Scientist: What kind of surface does this binder cover?

Colleague: A largely hydrophobic stretch of helices and loops, dotted with arginines, on a TerB family tellurite resistance protein. The structures and binding effects discussed here are all computed, not measured.

Scientist: The target reads: MGARRAALLTMAKMALVDGTVSDDERAMLTPLLTRGETVEALIEEASGLKLADLVSRLDRYADRFFVALRAATMAKVDAHLDAREEALYAELVEALEILPADRDLIEQSVSALDAIDPPPMHPRIAQLFQSSSFT

The starting minibinder, 71 residues long, reads: SNYSDYNMFEVELVFSFKMLAEDTPKSKEEIEKLVDKALDELEEFFKKGPSSKEIREFIKELADEFKEALD

The predicted pose of the binder on its target:
């Protein structure tokens, strides 16, 4: 399993935590899928995998950071915030070994997403994105 | 590409498109041109004052066009 697939399945696991996938979560997953892939198939595969096994495939810290950032974004767009989703996200950032300052940065970045005028990307995030497997 | 000037939605678009293009036979230069075109369209869309939900839906539409260009 490559880094792309591990990232997709991790995000799908976050989407599944409350038993339903919202339209907003589907809209965040769908752009990442090739024509041979579906959100439903991705979620079904993710349900059979342990988070630790998925995270072990993400070797680069920058990739782990962006998976955490997207997971937090998906949690924010989900209208059904509950204790299970908060617990899974907390487990994810621990398993990904996200540095405490970067966890704070993720929370700040996600809180800003509803602004009418999106803020410029934080310089730390830009640096990490340049280090990602996907750039 | 210099990412320091991108907002978070532009990062989301680039992340999505680079993940889609992982196994494509197209050259890196070809992929970059398609990404740059999509970023230009997204920048024009921002001028309409869209909500976050509308922006994500537009990125999905751009991704669908990008997937067709990869074929």
């Amino acid at each position: 399993m490559g880094a792309r697939r591990a990232a997709l399945l991790t995000m799908a696991k976050m989407a599944l935590v409350d038993g339903t996938v919202s339209d907003d979560e589907r809209a965040m997953l769908t752009p990442l899928l090739t024509r041979g892939e579906t959100v439903e198939a991705l979620i079904e595969e993710a349900s059979g995998l342990k988070l630790a096994d998925l995270v072990s495939r993400l070797d680069r810290y920058a990739d782990r950071f962006f998976v955490a950032l997207r997971a937090a974004t998906m949690a924010k767009v989900d209208a059904h915030l509950d204790a299970r989703e908060e617990a899974l996200y907390a487990e994810l950032v621990e398993a990904l070994e996200i540095l405490p300052a970067d966890r704070d940065l993720i929370e700040q970045s996600v809180s800003a997403l509803d602004a009418i005028d999106p803020p410029p990307m934080h310089p730390r995030i830009a640096q990490l994105f340049q280090s990602s497997s996907f750039t | 590409s210099n990412y320091s000037d991108y907002n978070m939605f532009e990062v989301e678009l680039v992340f999505s498109f680079k993940m889609l293009a992982e196994d494509t036979p197209k050259s890196k230069e070809e992929i970059e041109k398609l990404v740059d075109k999509a970023l230009d369209e997204l920048e024009e869309f921002f001028k309409k004052g869209p909500s976050s939900k509308e922006i994500r839906e537009f990125i999905k539409e751009l991704a669908d066009e990008f997937k067709e260009a990869l074929d």

The opening step is Glu22Val, in binder helix 1, where the glutamate rests against target Arg4. What happens?

Colleague: Predicted binding is about the same. Valine also rests against Arg4, so the negative charge seems dispensable.

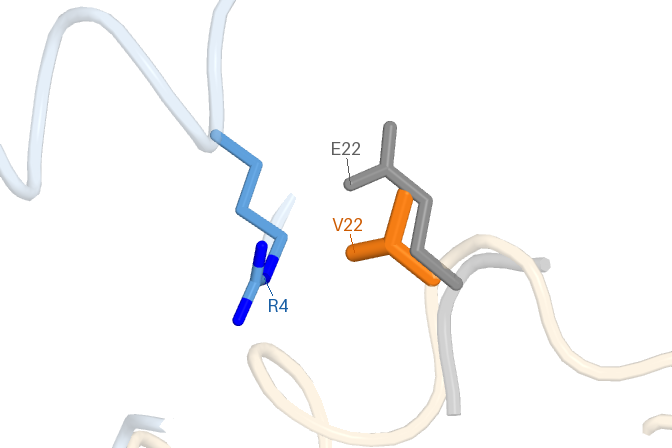
Glu22Val beside target Arg4, with the old side chain gray, the new one orange and target residues blue. Each close-up shows one of several predicted models, with close polar atoms joined by dashes; the text counts only contacts that most of the models share.

Scientist: What about Asn7Leu + Met8Phe? Binder Asn7, just before helix 1, touches target Pro118, and Met8 touches target Leu69 and Ile125.

Colleague: The pair ranks far lower, with no reliable bound structure. A rigid ring may not fit where flexible methionine does, but either substitution could be responsible.

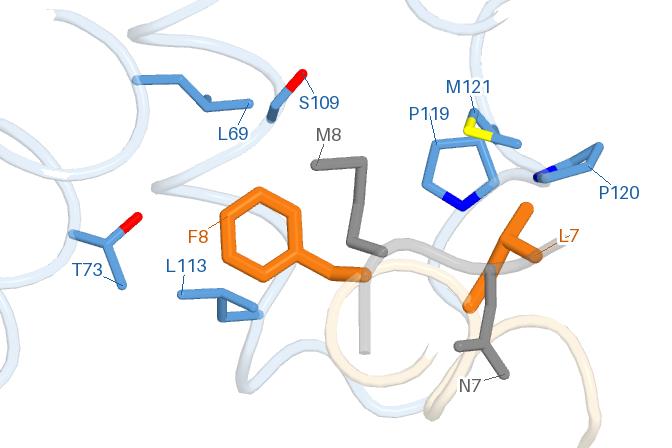
Asn7Leu + Met8Phe, with target Leu69, Leu113 and Pro119 to Met121.

Scientist: In binder helix 3, Glu68 forms a salt bridge with target Arg35. How does Glu68Gln do?

Colleague: The ranking hardly moves. Glutamine makes no lasting contact, but binder Asp71 also pairs with Arg35, which may cover the loss.

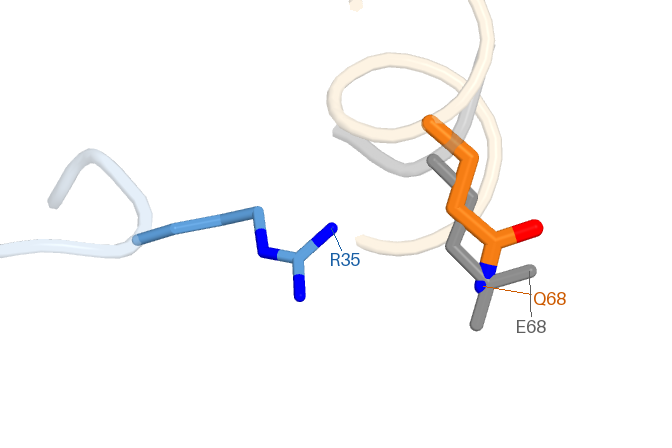
Glu68Gln near target Arg35.

Scientist: And Leu20Glu + Lys67Ile? Leu20, in binder helix 1, lies against target Pro31 through Thr34. Lys67, in helix 3, hydrogen-bonds to the backbone of target Thr30 and Leu33.

Colleague: This variant is far less likely to bind, by the model, and its placement is uncertain. Plausibly both hurt: glutamate puts charge against hydrophobic residues, and isoleucine's side chain cannot donate hydrogen bonds.

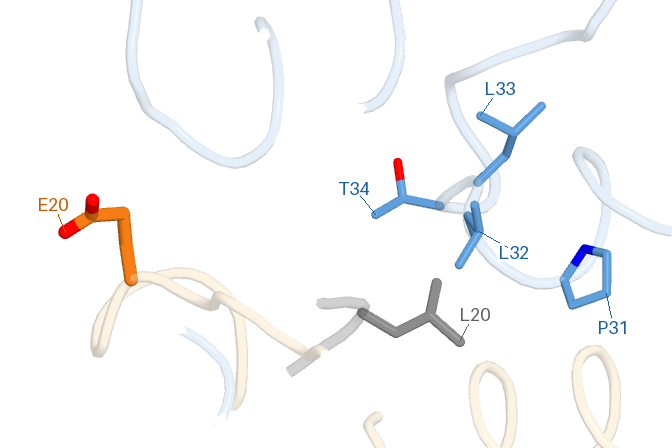
Leu20Glu overlaid on the earlier design's pose, with target Pro31 to Thr34.

Scientist: Val14, in binder helix 1, leans on target Phe129. Does Val14Asn matter?

Colleague: There is little change in predicted binding. Asparagine still meets Phe129 while contacts elsewhere shuffle, so this position appears to tolerate some polarity.

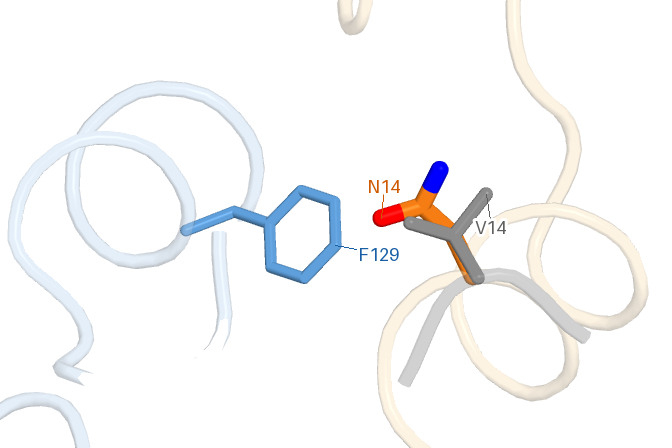
Val14Asn beside target Phe129.

Scientist: How about Lys60Ile, in binder helix 3? The lysine touches target Pro31.

Colleague: Predicted binding is stronger, and this becomes the current lead. Isoleucine sits against target Ala27, and binder Ser16 gains contact with target Leu32. A branched hydrocarbon probably suits this nonpolar patch better than a charged chain.

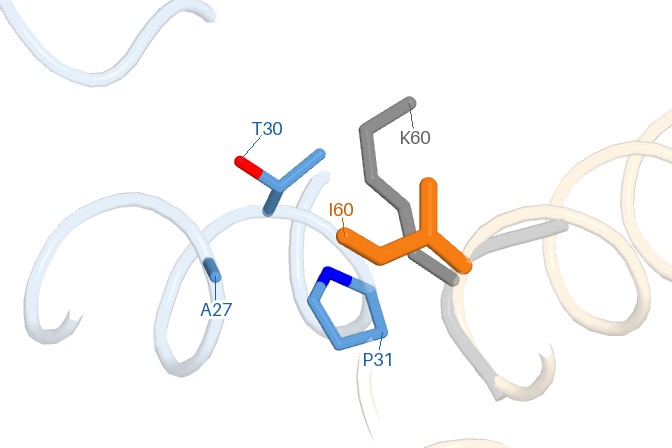
Lys60Ile with target Ala27, Thr30 and Pro31.

Scientist: One helical turn away, binder Arg56 lies against target Met28. What does Arg56Leu do?

Colleague: It ranks lower than the current lead. Leucine keeps Met28 and adds target Val77, though the Ser16 contact with Leu32 disappears. Arginine's reach or charge may matter more than extra hydrophobic contact.

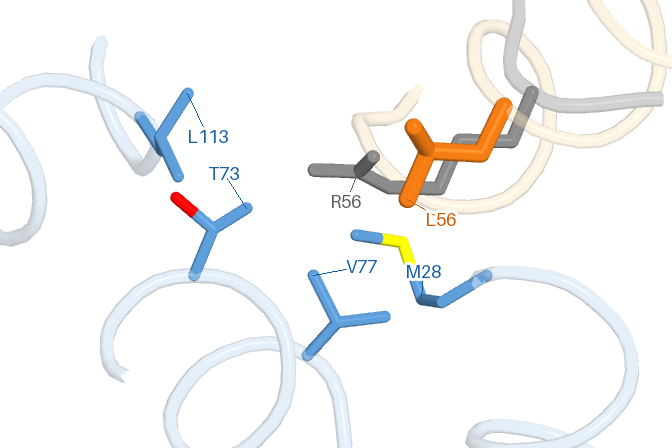
Arg56Leu with target Met28, Thr73, Val77 and Leu113.

Scientist: Take Leu20Val + Ala63Phe. Binder Leu20 covers target Leu32 through Thr34, and Ala63, in helix 3, meets target Pro31.

Colleague: Together they are predicted to diminish binding sharply, leaving no trustworthy arrangement. Valine may fall short of the target loop, or phenylalanine may crowd the proline.

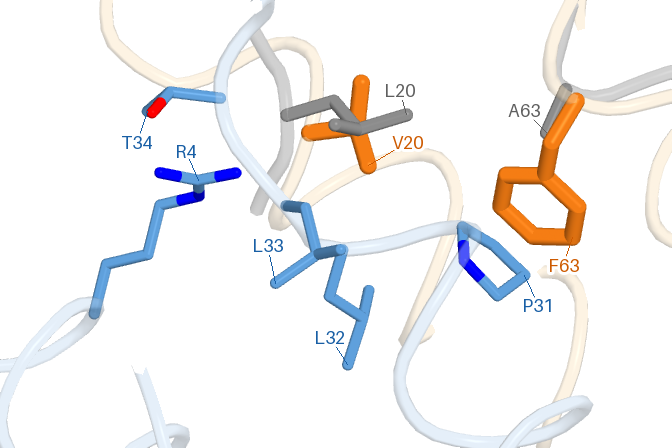
Leu20Val + Ala63Phe, with target Arg4 and Pro31 to Thr34.

Scientist: In the current lead, binder Met8 touches target Leu69 and Leu113. What comes of Met8Ile?

Colleague: It ranks about level. Isoleucine keeps Leu113 and trades Leu69 for target Ser109, apparently an even exchange between similarly sized hydrophobic side chains.

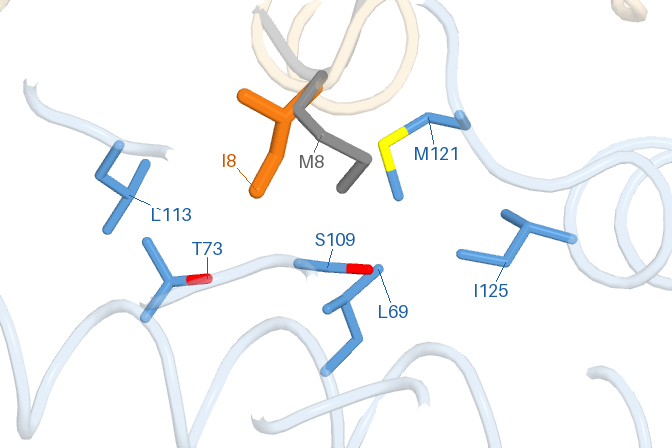
Met8Ile with target Leu69, Ser109, Leu113 and Ile125.

Scientist: And Asn7Lys + Ile59Leu? Binder Asn7 rests on target Pro118, while Ile59, in helix 3, only grazes target Pro31.

Colleague: Predicted binding is much weaker, and the model cannot settle on a complex. Both variants replacing Asn7 behave this way, which casts suspicion on that position, but neither changes it alone.

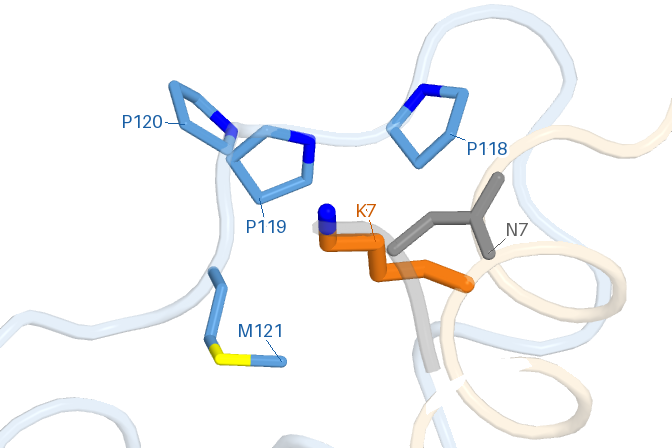
Asn7Lys near target Pro118 to Met121.

Scientist: Lys28, in binder helix 2, has no persistent contact with the target. How does Lys28Ile fare?

Colleague: It is predicted to bind more weakly. Isoleucine makes no persistent contact either, and binder Met19 gains target Leu32. The contacts don't explain the drop.

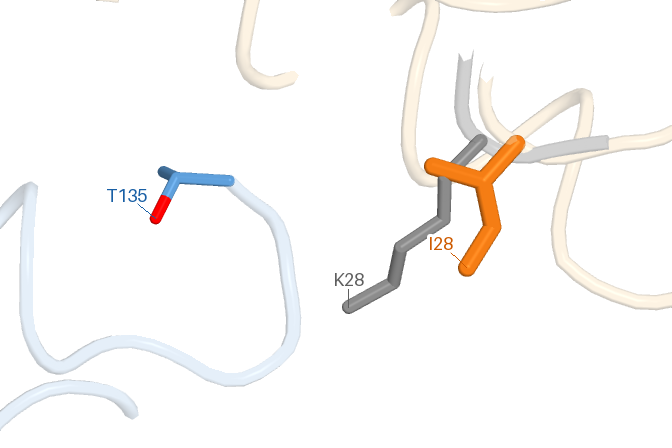
Lys28Ile with target Thr135.

Scientist: Glu12, in binder helix 1, forms a salt bridge with target Arg70. What follows from Glu12Lys?

Colleague: The design ranks far lower, and no dependable bound structure emerges. The likely cause is repulsion, since a positive charge now faces the arginine.

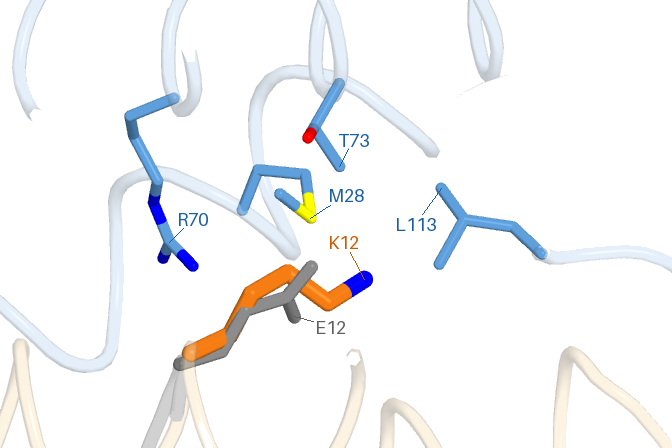
Glu12Lys with target Met28, Arg70, Thr73 and Leu113.

Scientist: Consider Tyr6Lys + Phe46Met. Tyr6, in the binder's opening loop, lies against target Met121, and their backbones share a hydrogen bond. Phe46, in helix 2, has no regular target contact.

Colleague: This pair is predicted to bind much more tightly and becomes the current lead, keeping Lys60Ile. Lys6 retains the backbone bond, and Met46 stays off the target. Binder Lys18 gains a hydrogen bond to target Thr135's backbone, Glu12 a backbone hydrogen bond to target Arg70, and Met19 contact with target Leu32. Binder Tyr3 loses target Gln130, and Ser52 its bond to target Leu113. Helix 1 may be seated better, but neither substitution can be credited alone.

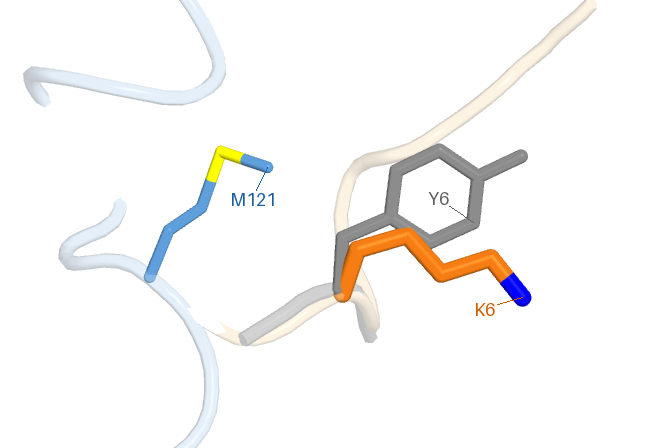
Tyr6Lys beside target Met121.

Scientist: What of Ser4Glu + Met8Ile? Ser4, in that same binder loop, skims target Met121 and Ala126. Met8 now touches target Leu69 and Ile125.

Colleague: Predicted binding is far weaker. Glu4 remains at the margin, while Ile8 shifts to target Ser109, Leu113 and Met121. Met8Ile alone made little difference earlier, which points toward the glutamate, though the lead has since changed.

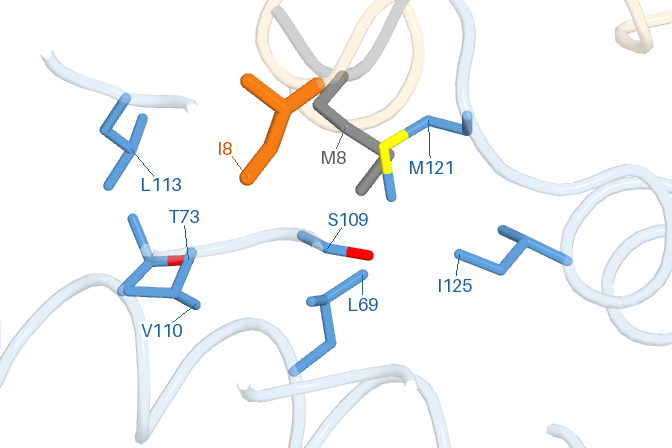
Met8Ile with target Leu69, Ser109, Leu113, Met121 and Ile125.

Scientist: Ile55, in binder helix 3, holds no sustained contact with the target. What does Ile55Lys bring?

Colleague: It is less likely to bind, by the model. Lysine just brushes target Ala115 and Pro118, and the hydrogen bonds from binder Glu12 and Ser16 to target Arg70 give way to a Glu12 salt bridge. Isoleucine may help support the binder's own fold.

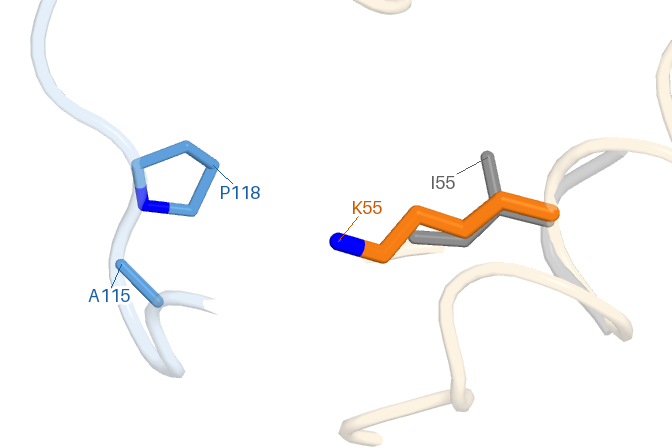
Ile55Lys near target Ala115 and Pro118.

Scientist: And Ala63Val, where the binder's alanine meets target Pro31?

Colleague: That small enlargement is predicted to diminish binding greatly. Valine still touches Pro31, but binder Ser16 loses both that proline and its bond to target Arg70. The gap seems too tight for extra bulk, which also fits the earlier Ala63Phe variant.

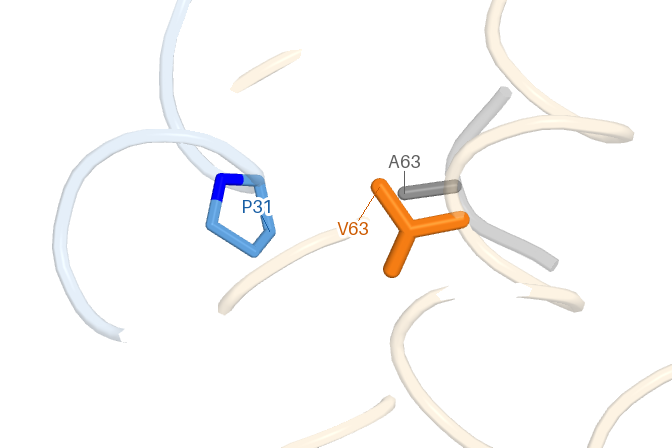
Ala63Val against target Pro31.

Scientist: How does Ser52Ala + Arg56Phe compare? In binder helix 3, Ser52 lightly touches target Leu113, and Arg56 rests on target Met28.

Colleague: It ranks far lower. Ala52 still grazes Leu113, and Phe56 spreads over target Met28, Thr73 and Val77, but the hydrogen bonds to target Arg70 and Thr135 are lost. As with Arg56Leu, a hydrophobic replacement may disturb the fit, although Ser52Ala could contribute.

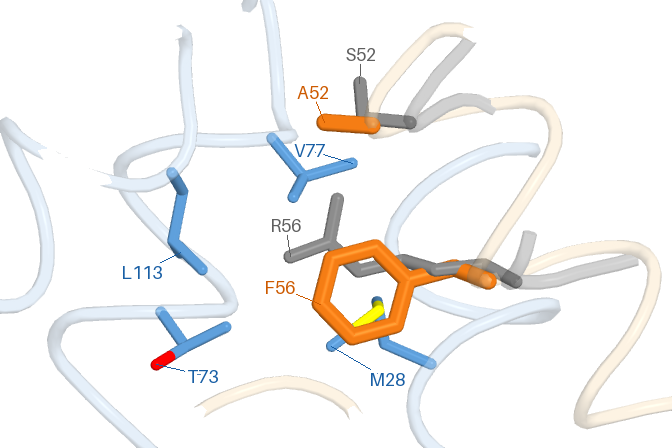
Ser52Ala + Arg56Phe, with target Met28, Thr73, Val77 and Leu113.

Scientist: Which design is best overall?

Colleague: The one carrying Tyr6Lys + Phe46Met + Lys60Ile. It ranks far higher than the start, with a confidently predicted interface, and reads: SNYSDKNMFEVELVFSFKMLAEDTPKSKEEIEKLVDKALDELEEFMKKGPSSKEIREFIIELADEFKEALD

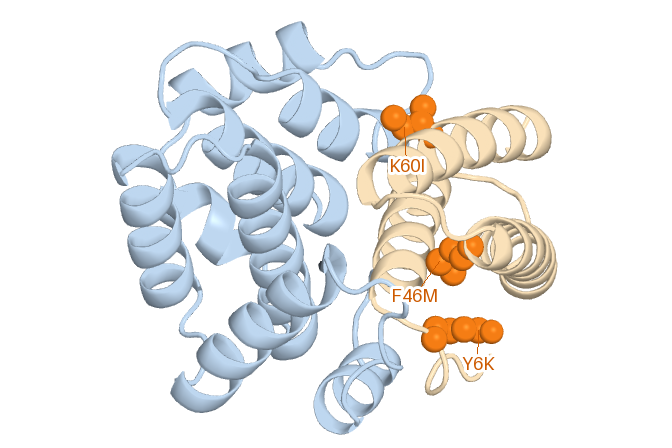
The final complex, with the target pale blue, the binder pale orange and side chains that differ from the start as orange spheres.

Scientist: So what does this target want from a binder?

Colleague: The predictions favor a hydrophobic face on binder helix 1. Met8 meets target Leu69 and Ile125, Val11 and Phe15 meet target Phe66, and Met19 and Leu20 cover target Leu32, though only position 8 was varied alone. In helix 3, they favor isoleucine at 60 and small alanine at 63 over target Pro31, with arginine at 56. Lys6 and Met46 are favored as a pair.

Among the binder's polar residues, keep Glu12 and Ser16 by target Arg70, Lys18 and Lys67 for hydrogen bonds to target backbone, and probably Asn7. Positions 14, 22 and 68 look tolerant. The predictions argue against positive charge at 12, bulk at 63, hydrophobic replacements at 56, and replacing Lys28 or Ile55 merely because they sit off the interface.